Mutating a nanobody against a Streptomyces peptidoglycan-binding protein

The target is a peptidoglycan-binding protein from Streptomyces: MVNDSLMPGVPSPPPRQVGSPAPDVPDSPLPEIPGTGVLRQGDSGHGVYELQVRLLQVPNVYDGGAIDGRYGTELRAAVARFQEWYGIRGDETGVYGDNTRHALMLRTK

The starting nanobody, numbered sequentially along its chain: AVQLQASGGGFVQPGGSLRLSCAASGFTSSNSIMGWFRQAPGKEREFVSSILLSSGNTNYADSVKGRFTISRDNSKNTVYLQMNSLRAEDTATYYCAKFVLGSGGKLYVYWGQGTQVTVSS

Backbone model:
Amino acid sequence: MVNDSLMPGVPSPPPRQVGSPAPDVPDSPLPEIPGTGVLRQGDSGHGVYELQVRLLQVPNVYDGGAIDGRYGTELRAAVARFQEWYGIRGDETGVYGDNTRHALMLRTK
Amino acid sequence: AVQLQASGGGFVQPGGSLRLSCAASGFTSSNSIMGWFRQAPGKEREFVSSILLSSGNTNYADSVKGRFTISRDNSKNTVYLQMNSLRAEDTATYYCAKFVLGSGGKLYVYWGQGTQVTVSS
Repeated sequence: MVNDSLMPGVPSPPPRQVGSPAPDVPDSPLPEIPGTGVLRQGDSGHGVYELQVRLLQVPNVYDGGAIDGRYGTELRAAVARFQEWYGIRGDETGVYGDNTRHALMLRTK
Repeated sequence: AVQLQASGGGFVQPGGSLRLSCAASGFTSSNSIMGWFRQAPGKEREFVSSILLSSGNTNYADSVKGRFTISRDNSKNTVYLQMNSLRAEDTATYYCAKFVLGSGGKLYVYWGQGTQVTVSS
């Protein structure tokens, strides 16, 4: 949905937003999950989406991986490959902890 | 103001083809991921396909591999989903999405309007 579109079918436009243009950030409700801490197999939600999106930017780590917001076996294996190939220590293998997150954020944008 | 405009849905018989388009505007960077999701009535939204806009690398759900192809035209800020060999179970509202990483490492997801795909004899 566009925030200023002339979308057909509405009886009247909603009230105009006041103030500045909207940023590149959506203000629609996204699923709220614990997403800033440690992520591991079995977790789901917005933080897992971010992990998947970032890993797809690293060559050969998460090839063919889905962006489904679910920390499954393939995502765990991809995190482990990232940790091994980039020499990341301090986190459990296959677990997206603070050291792994820091290293991944340095290599993605 | 950011916008995702999806189009190309319709009614088609089993075995037929459709091509969906999703045009993005208002974004400042091409280093993001765009993708397609779908939702049938009474079901949760599911991942269909994605493409990394910088490299062209693609991903597909197992249920669509070999039948659907995602592609991009970065000059038009548009992604496409070519859907071949359509089946009744592909009937759904298809949504395009764009995934953008912001400062501080936060992911932002933008959703387009759905476009209906109906596969029935």

All structures and binding outcomes here are model predictions, and experiments might show otherwise.

The first trial makes p.Tyr108Glu + p.Val109Ile in the binder's CDR3. Tyr108 rests on target Val25 and Pro26, while Val109 only grazes target Pro26, Leu30 and His46. In this variant, the binder's predicted hold on the target is stronger, and it becomes the current lead. The pose shifts, Glu108 has no steady partner, and binder Tyr110 leaves target Asp24, but Ile109 settles against target His46 and Tyr49. That helix packing may outweigh the losses, though neither mutation is tested alone.

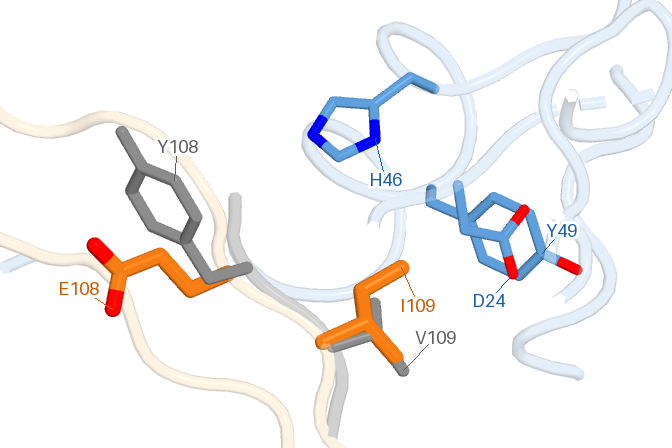
The p.Tyr108Glu + p.Val109Ile sites, old side chains gray and new orange, with target Asp24, His46 and Tyr49 in blue. These views use one predicted model apiece and draw its polar contacts as dashes; only those that persist from model to model count as bonds in the text.

Next comes p.Asn59Glu + p.Phe99Tyr + p.Gly104Phe. Asn59 hydrogen-bonds to the target backbone at Gly64 and Gly65, Phe99 lies against target Tyr49, Val53 and Ile67, and Gly104 has no stable contact. Under these mutations, predicted binding is far worse. No reliable pose emerges, so it is only a guess that the greasy patch resists a tyrosine hydroxyl.

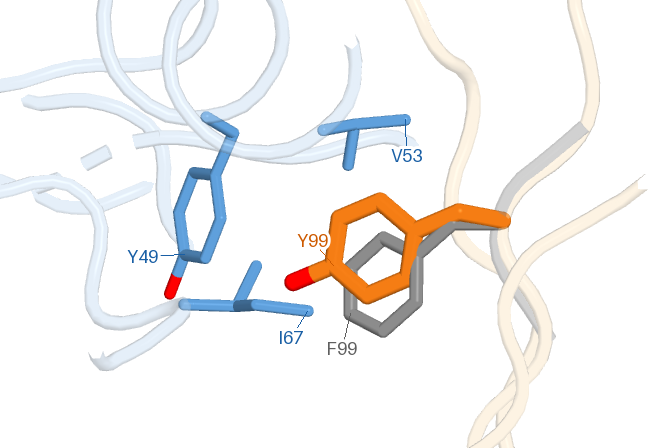
The p.Phe99Tyr mutation on the earlier pose, with target Tyr49, Val53 and Ile67.

In p.Leu52Ile + p.Leu107Asp, the old Leu52 just brushes target Leu56. Leu107 sits on target His46, Tyr49, Glu50 and Val53, its backbone hydrogen-bonded to His46. If this pair is applied, binding is expected to drop sharply. The binder cannot be placed with confidence, plausibly because aspartate removes nonpolar packing and brings negative charge near target Glu50.

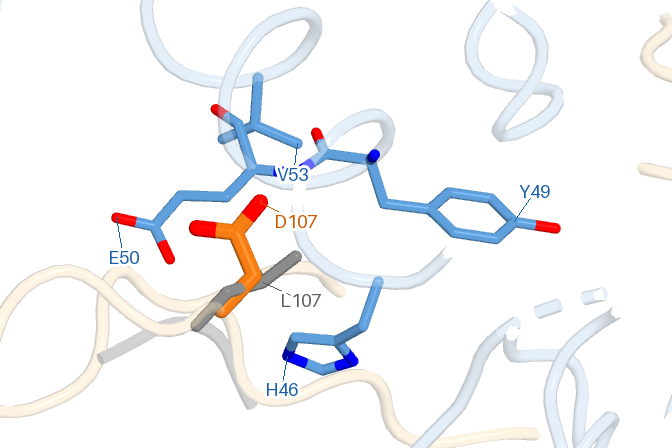
The p.Leu107Asp mutation on the earlier pose, with target His46, Tyr49, Glu50 and Val53.

The trial of p.Asn31Leu + p.Leu107Phe changes the same helix-bound leucine, plus an asparagine that skims target Lys109. This binder roughly matches the current lead in predicted binding and is not kept. Phe107 preserves the leucine's contacts, suggesting that another large hydrophobic residue can serve. In the shifted pose, Leu31 grazes target Gln57 and binder Leu101 loses target Lys109.

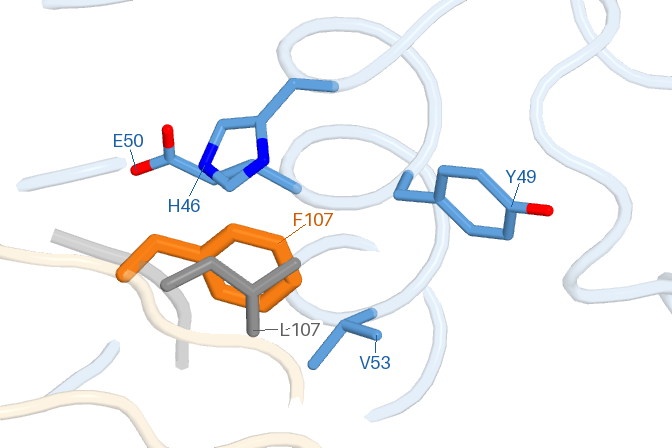
The p.Leu107Phe mutation beside target His46, Tyr49, Glu50 and Val53.

With p.Leu101Thr + p.Gly105Asn, CDR3 gives up a leucine lying along target Glu50, Arg54 and Lys109, and a glycine whose backbone bonds to Arg54. The upshot is that it is predicted to bind worse. Thr101 still touches Lys109 and bonds to its backbone, and Asn105 adds a bond to Arg54, while binder Asn59 loses its bond to target Gly64. The new hydrogen bonds apparently do not repay the lost packing.

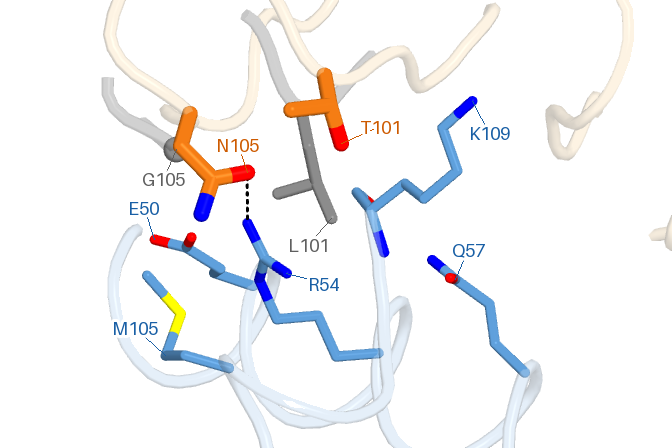
The p.Leu101Thr + p.Gly105Asn sites with target Glu50, Arg54, Gln57, Met105 and Lys109.

Then p.Phe99Tyr + p.Gly105Leu + p.Leu107Pro alters that glycine and the phenylalanine and leucine that share target Val53. In this variant, the modelled hold is far weaker, with no trustworthy pose. Proline lacks an amide hydrogen and constrains the loop, so it could disrupt the backbone bond to target His46, but the other mutations may contribute.

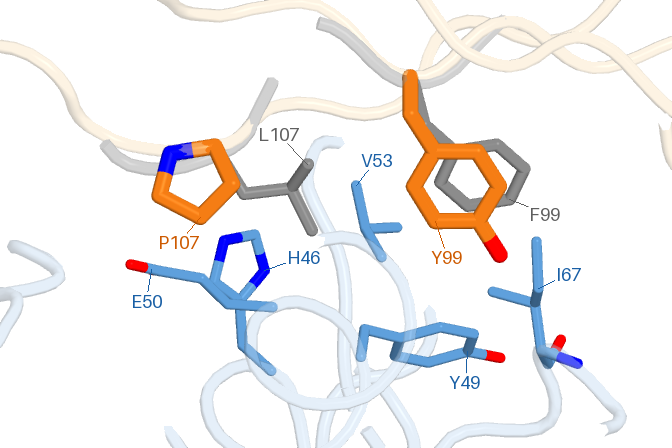
The p.Phe99Tyr + p.Leu107Pro sites on the earlier pose, with target His46, Tyr49, Glu50, Val53 and Ile67.

Of the residues replaced in p.Leu53Trp + p.Ser55Thr + p.Gly105Pro, only Gly105 has a steady partner, target Arg54. Under these mutations, computed binding is worse. The pose moves, Trp53 and Thr55 find nothing to hold, and Pro105 merely brushes target Glu50, Arg54 and Met105. Losing the backbone bond without a replacement is a plausible cost.

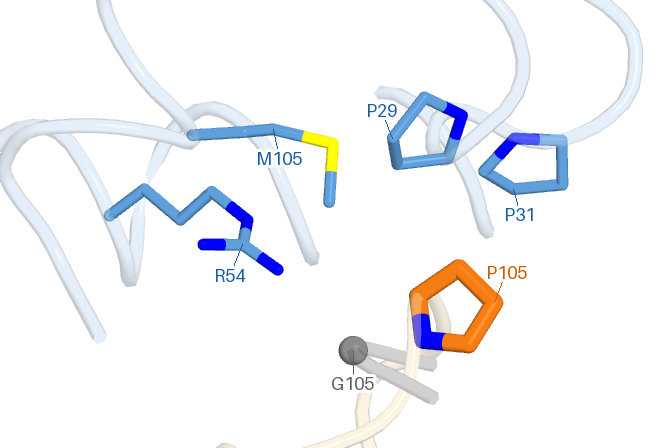
The p.Gly105Pro mutation with target Pro29, Pro31, Arg54 and Met105.

Next is p.Ile33Leu + p.Leu52Ser + p.Gly105Asp. Ile33 contacts target Val53, Leu56 and Ile67, Leu52 grazes that same Leu56, and Gly105 bonds to target Arg54. If these mutations are applied, binding is expected to go down. Asp105 keeps the backbone bond, adds a salt bridge to Arg54 and meets target Met105, but in the shifted pose neither Leu33 nor Ser52 holds Leu56. Uncovering that leucine may cost more than the charge pair returns.

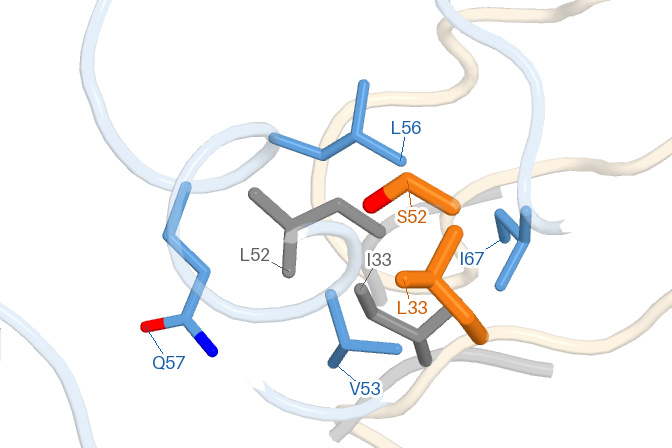
The p.Ile33Leu + p.Leu52Ser sites with target Val53, Leu56, Gln57 and Ile67.

The pair p.Ile33Val + p.Asn59Thr trims the same isoleucine and replaces the asparagine bonded to target Gly64 and Gly65. This binder outperforms the current lead in predicted binding and takes its place. Val33 retains only target Ile67, while Thr59 lies against both glycines and bonds to the Gly65 backbone. The pose shifts, and the smaller residues perhaps let the surfaces seat better.

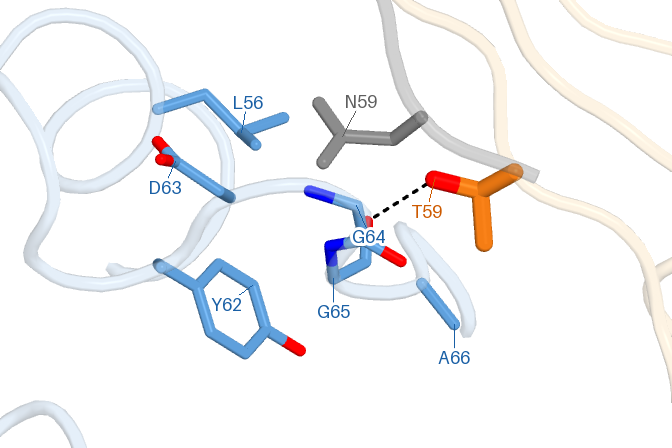
The p.Asn59Thr mutation with target Leu56 and the stretch from Tyr62 to Ala66.

On that background comes p.Ser50Trp + p.Leu52Tyr + p.Leu107Ser. Ser50 skims target Ile67, Leu52 now rests on target Leu56, and Leu107 covers the helix with backbone bonds to target His46 and Glu50. The verdict is far worse predicted binding, without a dependable pose. Serine probably leaves the helix uncovered, and the new aromatics may crowd the interface.

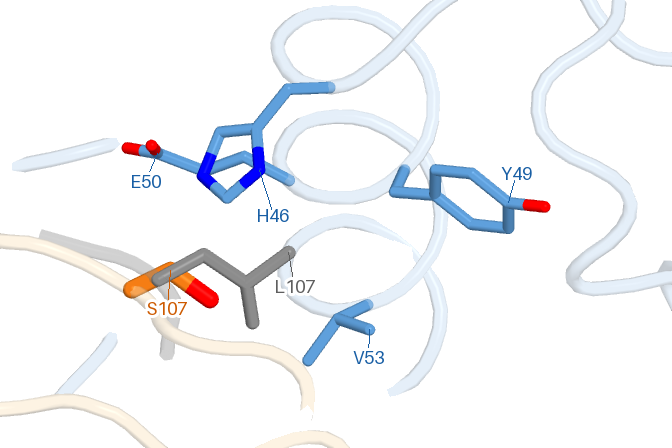
The p.Leu107Ser mutation on the earlier pose, with target His46, Tyr49, Glu50 and Val53.

In p.Phe99Tyr + p.Leu101Phe + p.Ile109Glu, Phe99 starts on its hydrophobic patch, Leu101 on target Val53, Arg54 and Lys109, and Ile109 on target His46 and Tyr49. In this variant, the predicted hold is much weaker. The complex is too uncertain to read contacts from, though added polarity at binder positions 99 and 109 is a reasonable suspect.

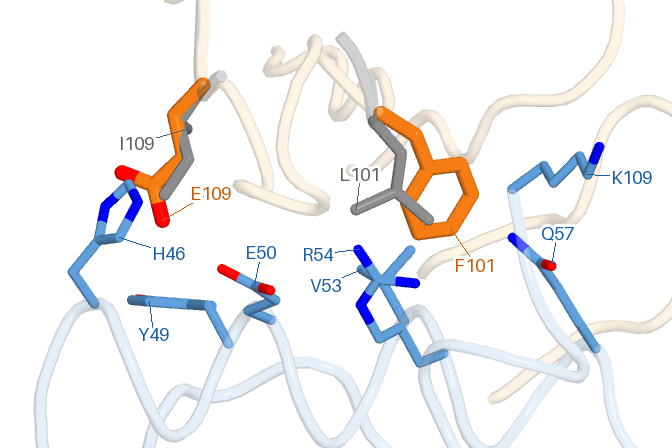
The p.Leu101Phe + p.Ile109Glu sites on the earlier pose, with target residues including His46, Tyr49, Arg54 and Lys109.

The trial of p.Ser50Phe + p.Leu107Thr revisits the serine near target Ile67 and the leucine on the helix. Under this pair, modelled binding is far worse. Phe50 meets Ile67 as binder Val33 moves from it to target Val53. Thr107 bonds to target His46 and Glu50 but loses Tyr49 and Val53, which suggests that hydrogen bonds cannot replace the leucine's reach, although Phe50 may share the blame.

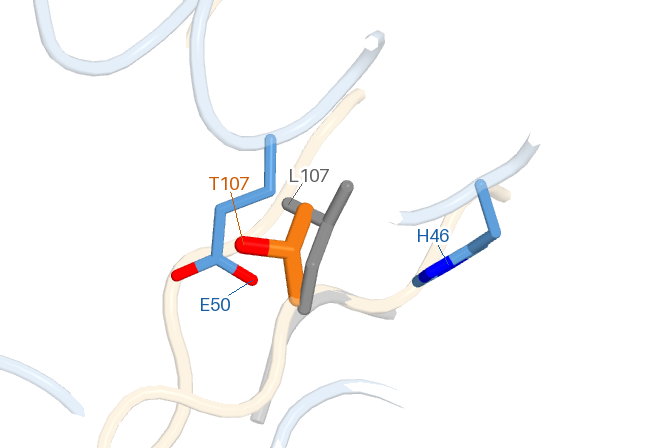
The p.Leu107Thr mutation with target His46 and Glu50, the old binder overlaid on the new pose.

With p.Thr59Asn + p.Ile109Val, starting residues return where Thr59 meets the target's glycine loop and Ile109 meets target His46 and Tyr49. If both are applied, binding is expected to fall steeply. Asn59 bonds to both glycines, but the pose shifts, Val109 contacts target Val10 instead of the helix, and binder Leu52 loses target Leu56. This fits a role for isoleucine's extra carbon without isolating it.

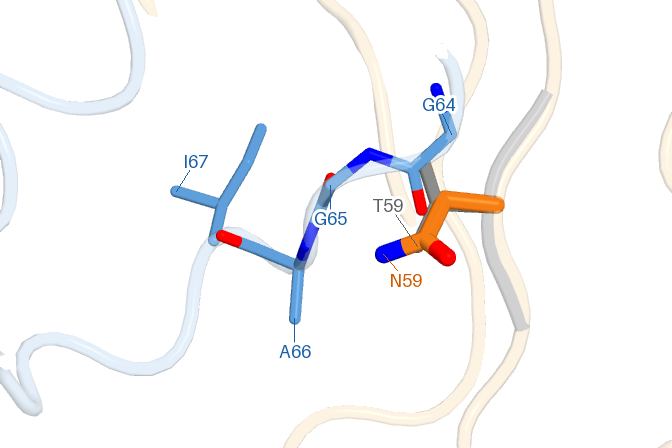
The p.Thr59Asn mutation overlaid in the new pose, with target Gly64, Gly65, Ala66 and Ile67.

Next, p.Phe99Tyr + p.Leu107Asp replaces residues that both press on target Tyr49 and Val53. This binder falls far short of the current lead in predicted binding and has no convincing pose. Again, polar groups seem ill suited to this surface.

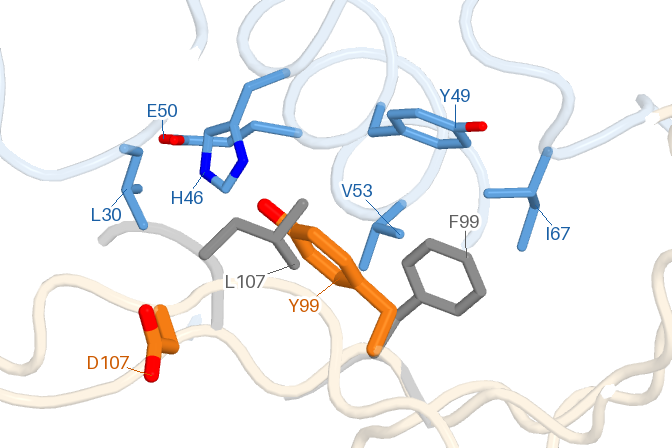
The p.Phe99Tyr + p.Leu107Asp sites on the earlier pose, with target residues including Tyr49, Glu50, Val53 and Ile67.

In p.Leu52Phe + p.Thr59Ser + p.Gly105Leu, the old residues engage target Leu56, the glycine loop and Arg54, respectively. The upshot is better predicted binding, making this the current lead. Phe52 spans target Leu56 and Gln57, and Ser59 bonds to both glycine backbones. Leu105 makes only glancing contacts, but binder Gly104 takes over the backbone bond to Arg54, which may explain why losing Gly105 is tolerable here. Binder Leu107 keeps its bond to target His46 while losing the packing there.

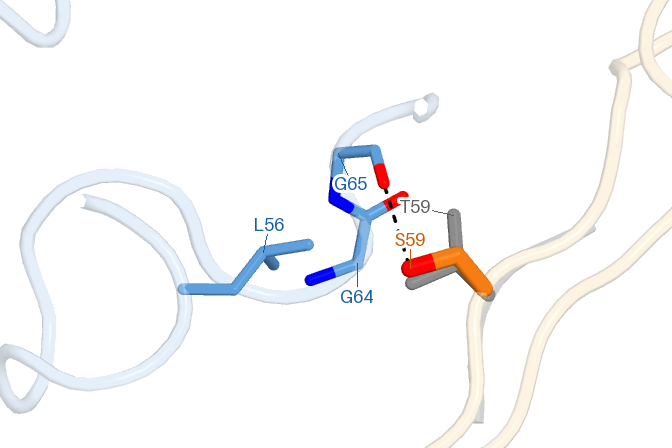
The p.Thr59Ser mutation overlaid in the new pose, with target Leu56, Gly64 and Gly65.

Then p.Ser59Asn + p.Gly104Ser changes the residues now bonded to the target's glycine loop and Arg54. In this variant, the computed hold is weaker. As the pose shifts, Asn59 bonds only to target Gly64 and Ser104 has no lasting contact. Glycine may permit a backbone shape that reaches Arg54, though either loss could matter.

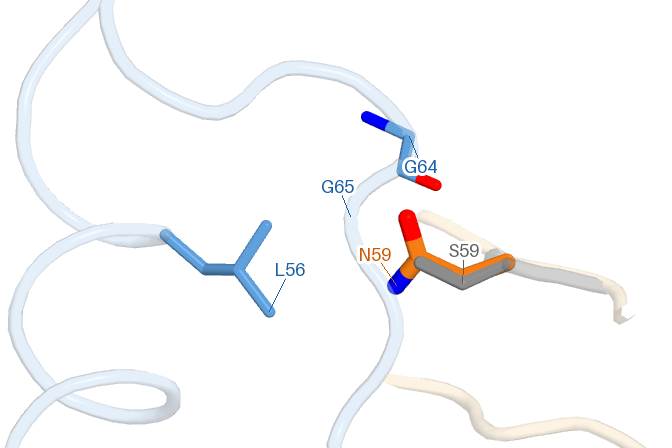
The p.Ser59Asn mutation overlaid in the new pose, with target Leu56, Gly64 and Gly65.

The pair p.Phe52Leu + p.Ser59Gln replaces the ring on target Leu56 and Gln57 and the serine on the glycine loop. Under these mutations, predicted binding is essentially unaffected, and the current lead stays. Leu52 keeps only Leu56, while Gln59 lies against Leu56 and both glycines without hydrogen bonds. Its packing may offset what is lost.

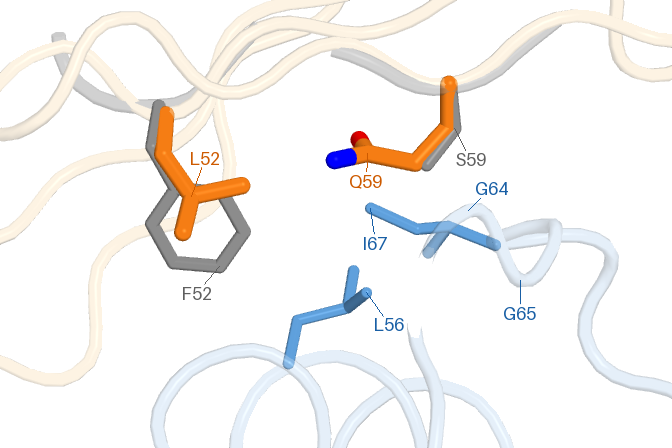
The p.Phe52Leu + p.Ser59Gln sites overlaid in the new pose, with target Leu56, Gly64, Gly65 and Ile67.

In p.Thr58Lys + p.Tyr110Val, Thr58 starts out grazing target Gly64, and Tyr110 has no steady partner. If these are applied, binding is expected to drop sharply. Neither new residue gains a contact, but the pose shifts, breaking backbone bonds from binder Gly104 to target Arg54 and binder Leu107 to target Glu50. The local contacts do not explain why.

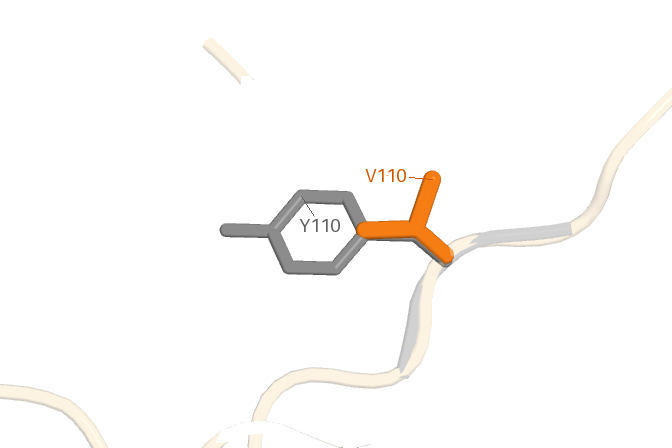
The p.Tyr110Val mutation overlaid in the new pose, with no target residue near enough to draw.

The trial of p.Thr58His + p.Leu101Asp + p.Gly102Tyr changes that threonine, the leucine along target Glu50, Arg54 and Lys109, and an unengaged glycine. This binder greatly underperforms the current lead in predicted binding. In a shifted pose, His58 still grazes target Gly64 and Tyr102 finds no partner. Asp101 keeps Lys109 and forms a salt bridge with Arg54, but lost packing and repulsion from Glu50 may outweigh it.

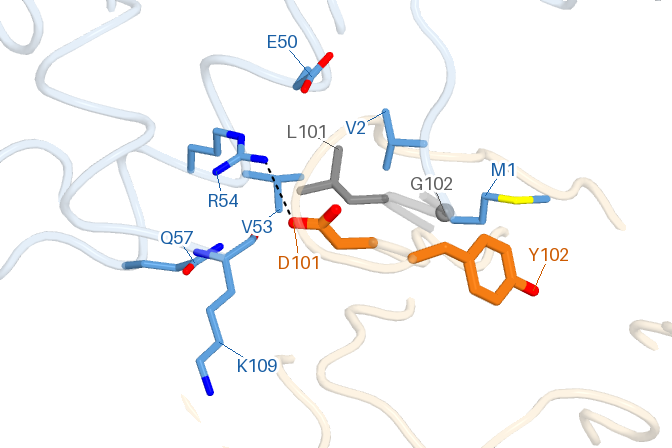
The p.Leu101Asp + p.Gly102Tyr sites with target residues including Glu50, Val53, Arg54 and Lys109.

The best design carries p.Ile33Val + p.Leu52Phe + p.Asn59Ser + p.Gly105Leu + p.Tyr108Glu + p.Val109Ile. It has a confidently modelled interface and is predicted to bind far better than the start.

Its sequence is: AVQLQASGGGFVQPGGSLRLSCAASGFTSSNSVMGWFRQAPGKEREFVSSIFLSSGNTSYADSVKGRFTISRDNSKNTVYLQMNSLRAEDTATYYCAKFVLGSGLKLEIYWGQGTQVTVSS

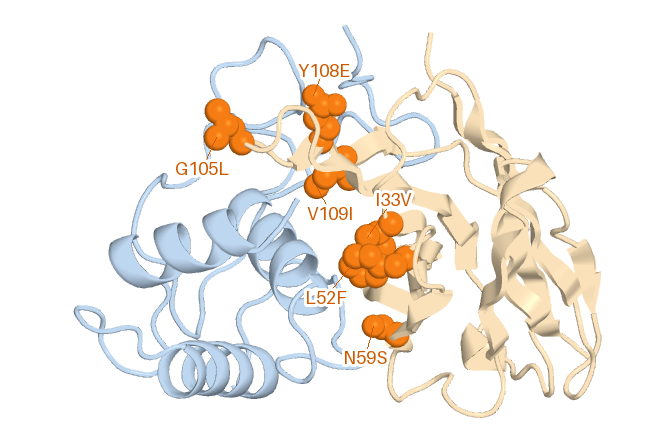
The final complex, target pale blue and binder pale orange, with side chains that differ from the start as orange spheres.

Against this target, the predictions favor hydrophobic cover for the helical face from His46 to Gln57 and neighbouring Ile67. The binder supplies it with Phe99, Leu101, Ile109, leucine or phenylalanine at 52 and 107, and a compact Val33. Its framework, never varied at these sites, adds Phe37 and Phe47 around target Ile67 and a salt bridge from Glu44 to target Arg70.

The favored polar contacts mostly involve backbone: serine or threonine at binder position 59 against the target's glycine loop, and a CDR3 shape that bonds to target His46, Glu50 and Arg54, with binder Gly104 retained. The predictions argue against small polar residues, aspartate or proline at binder position 107, tyrosine at 99, and trading nonpolar packing for a salt bridge to target Arg54. Because the mutations always come in groups, each of these preferences remains an inference.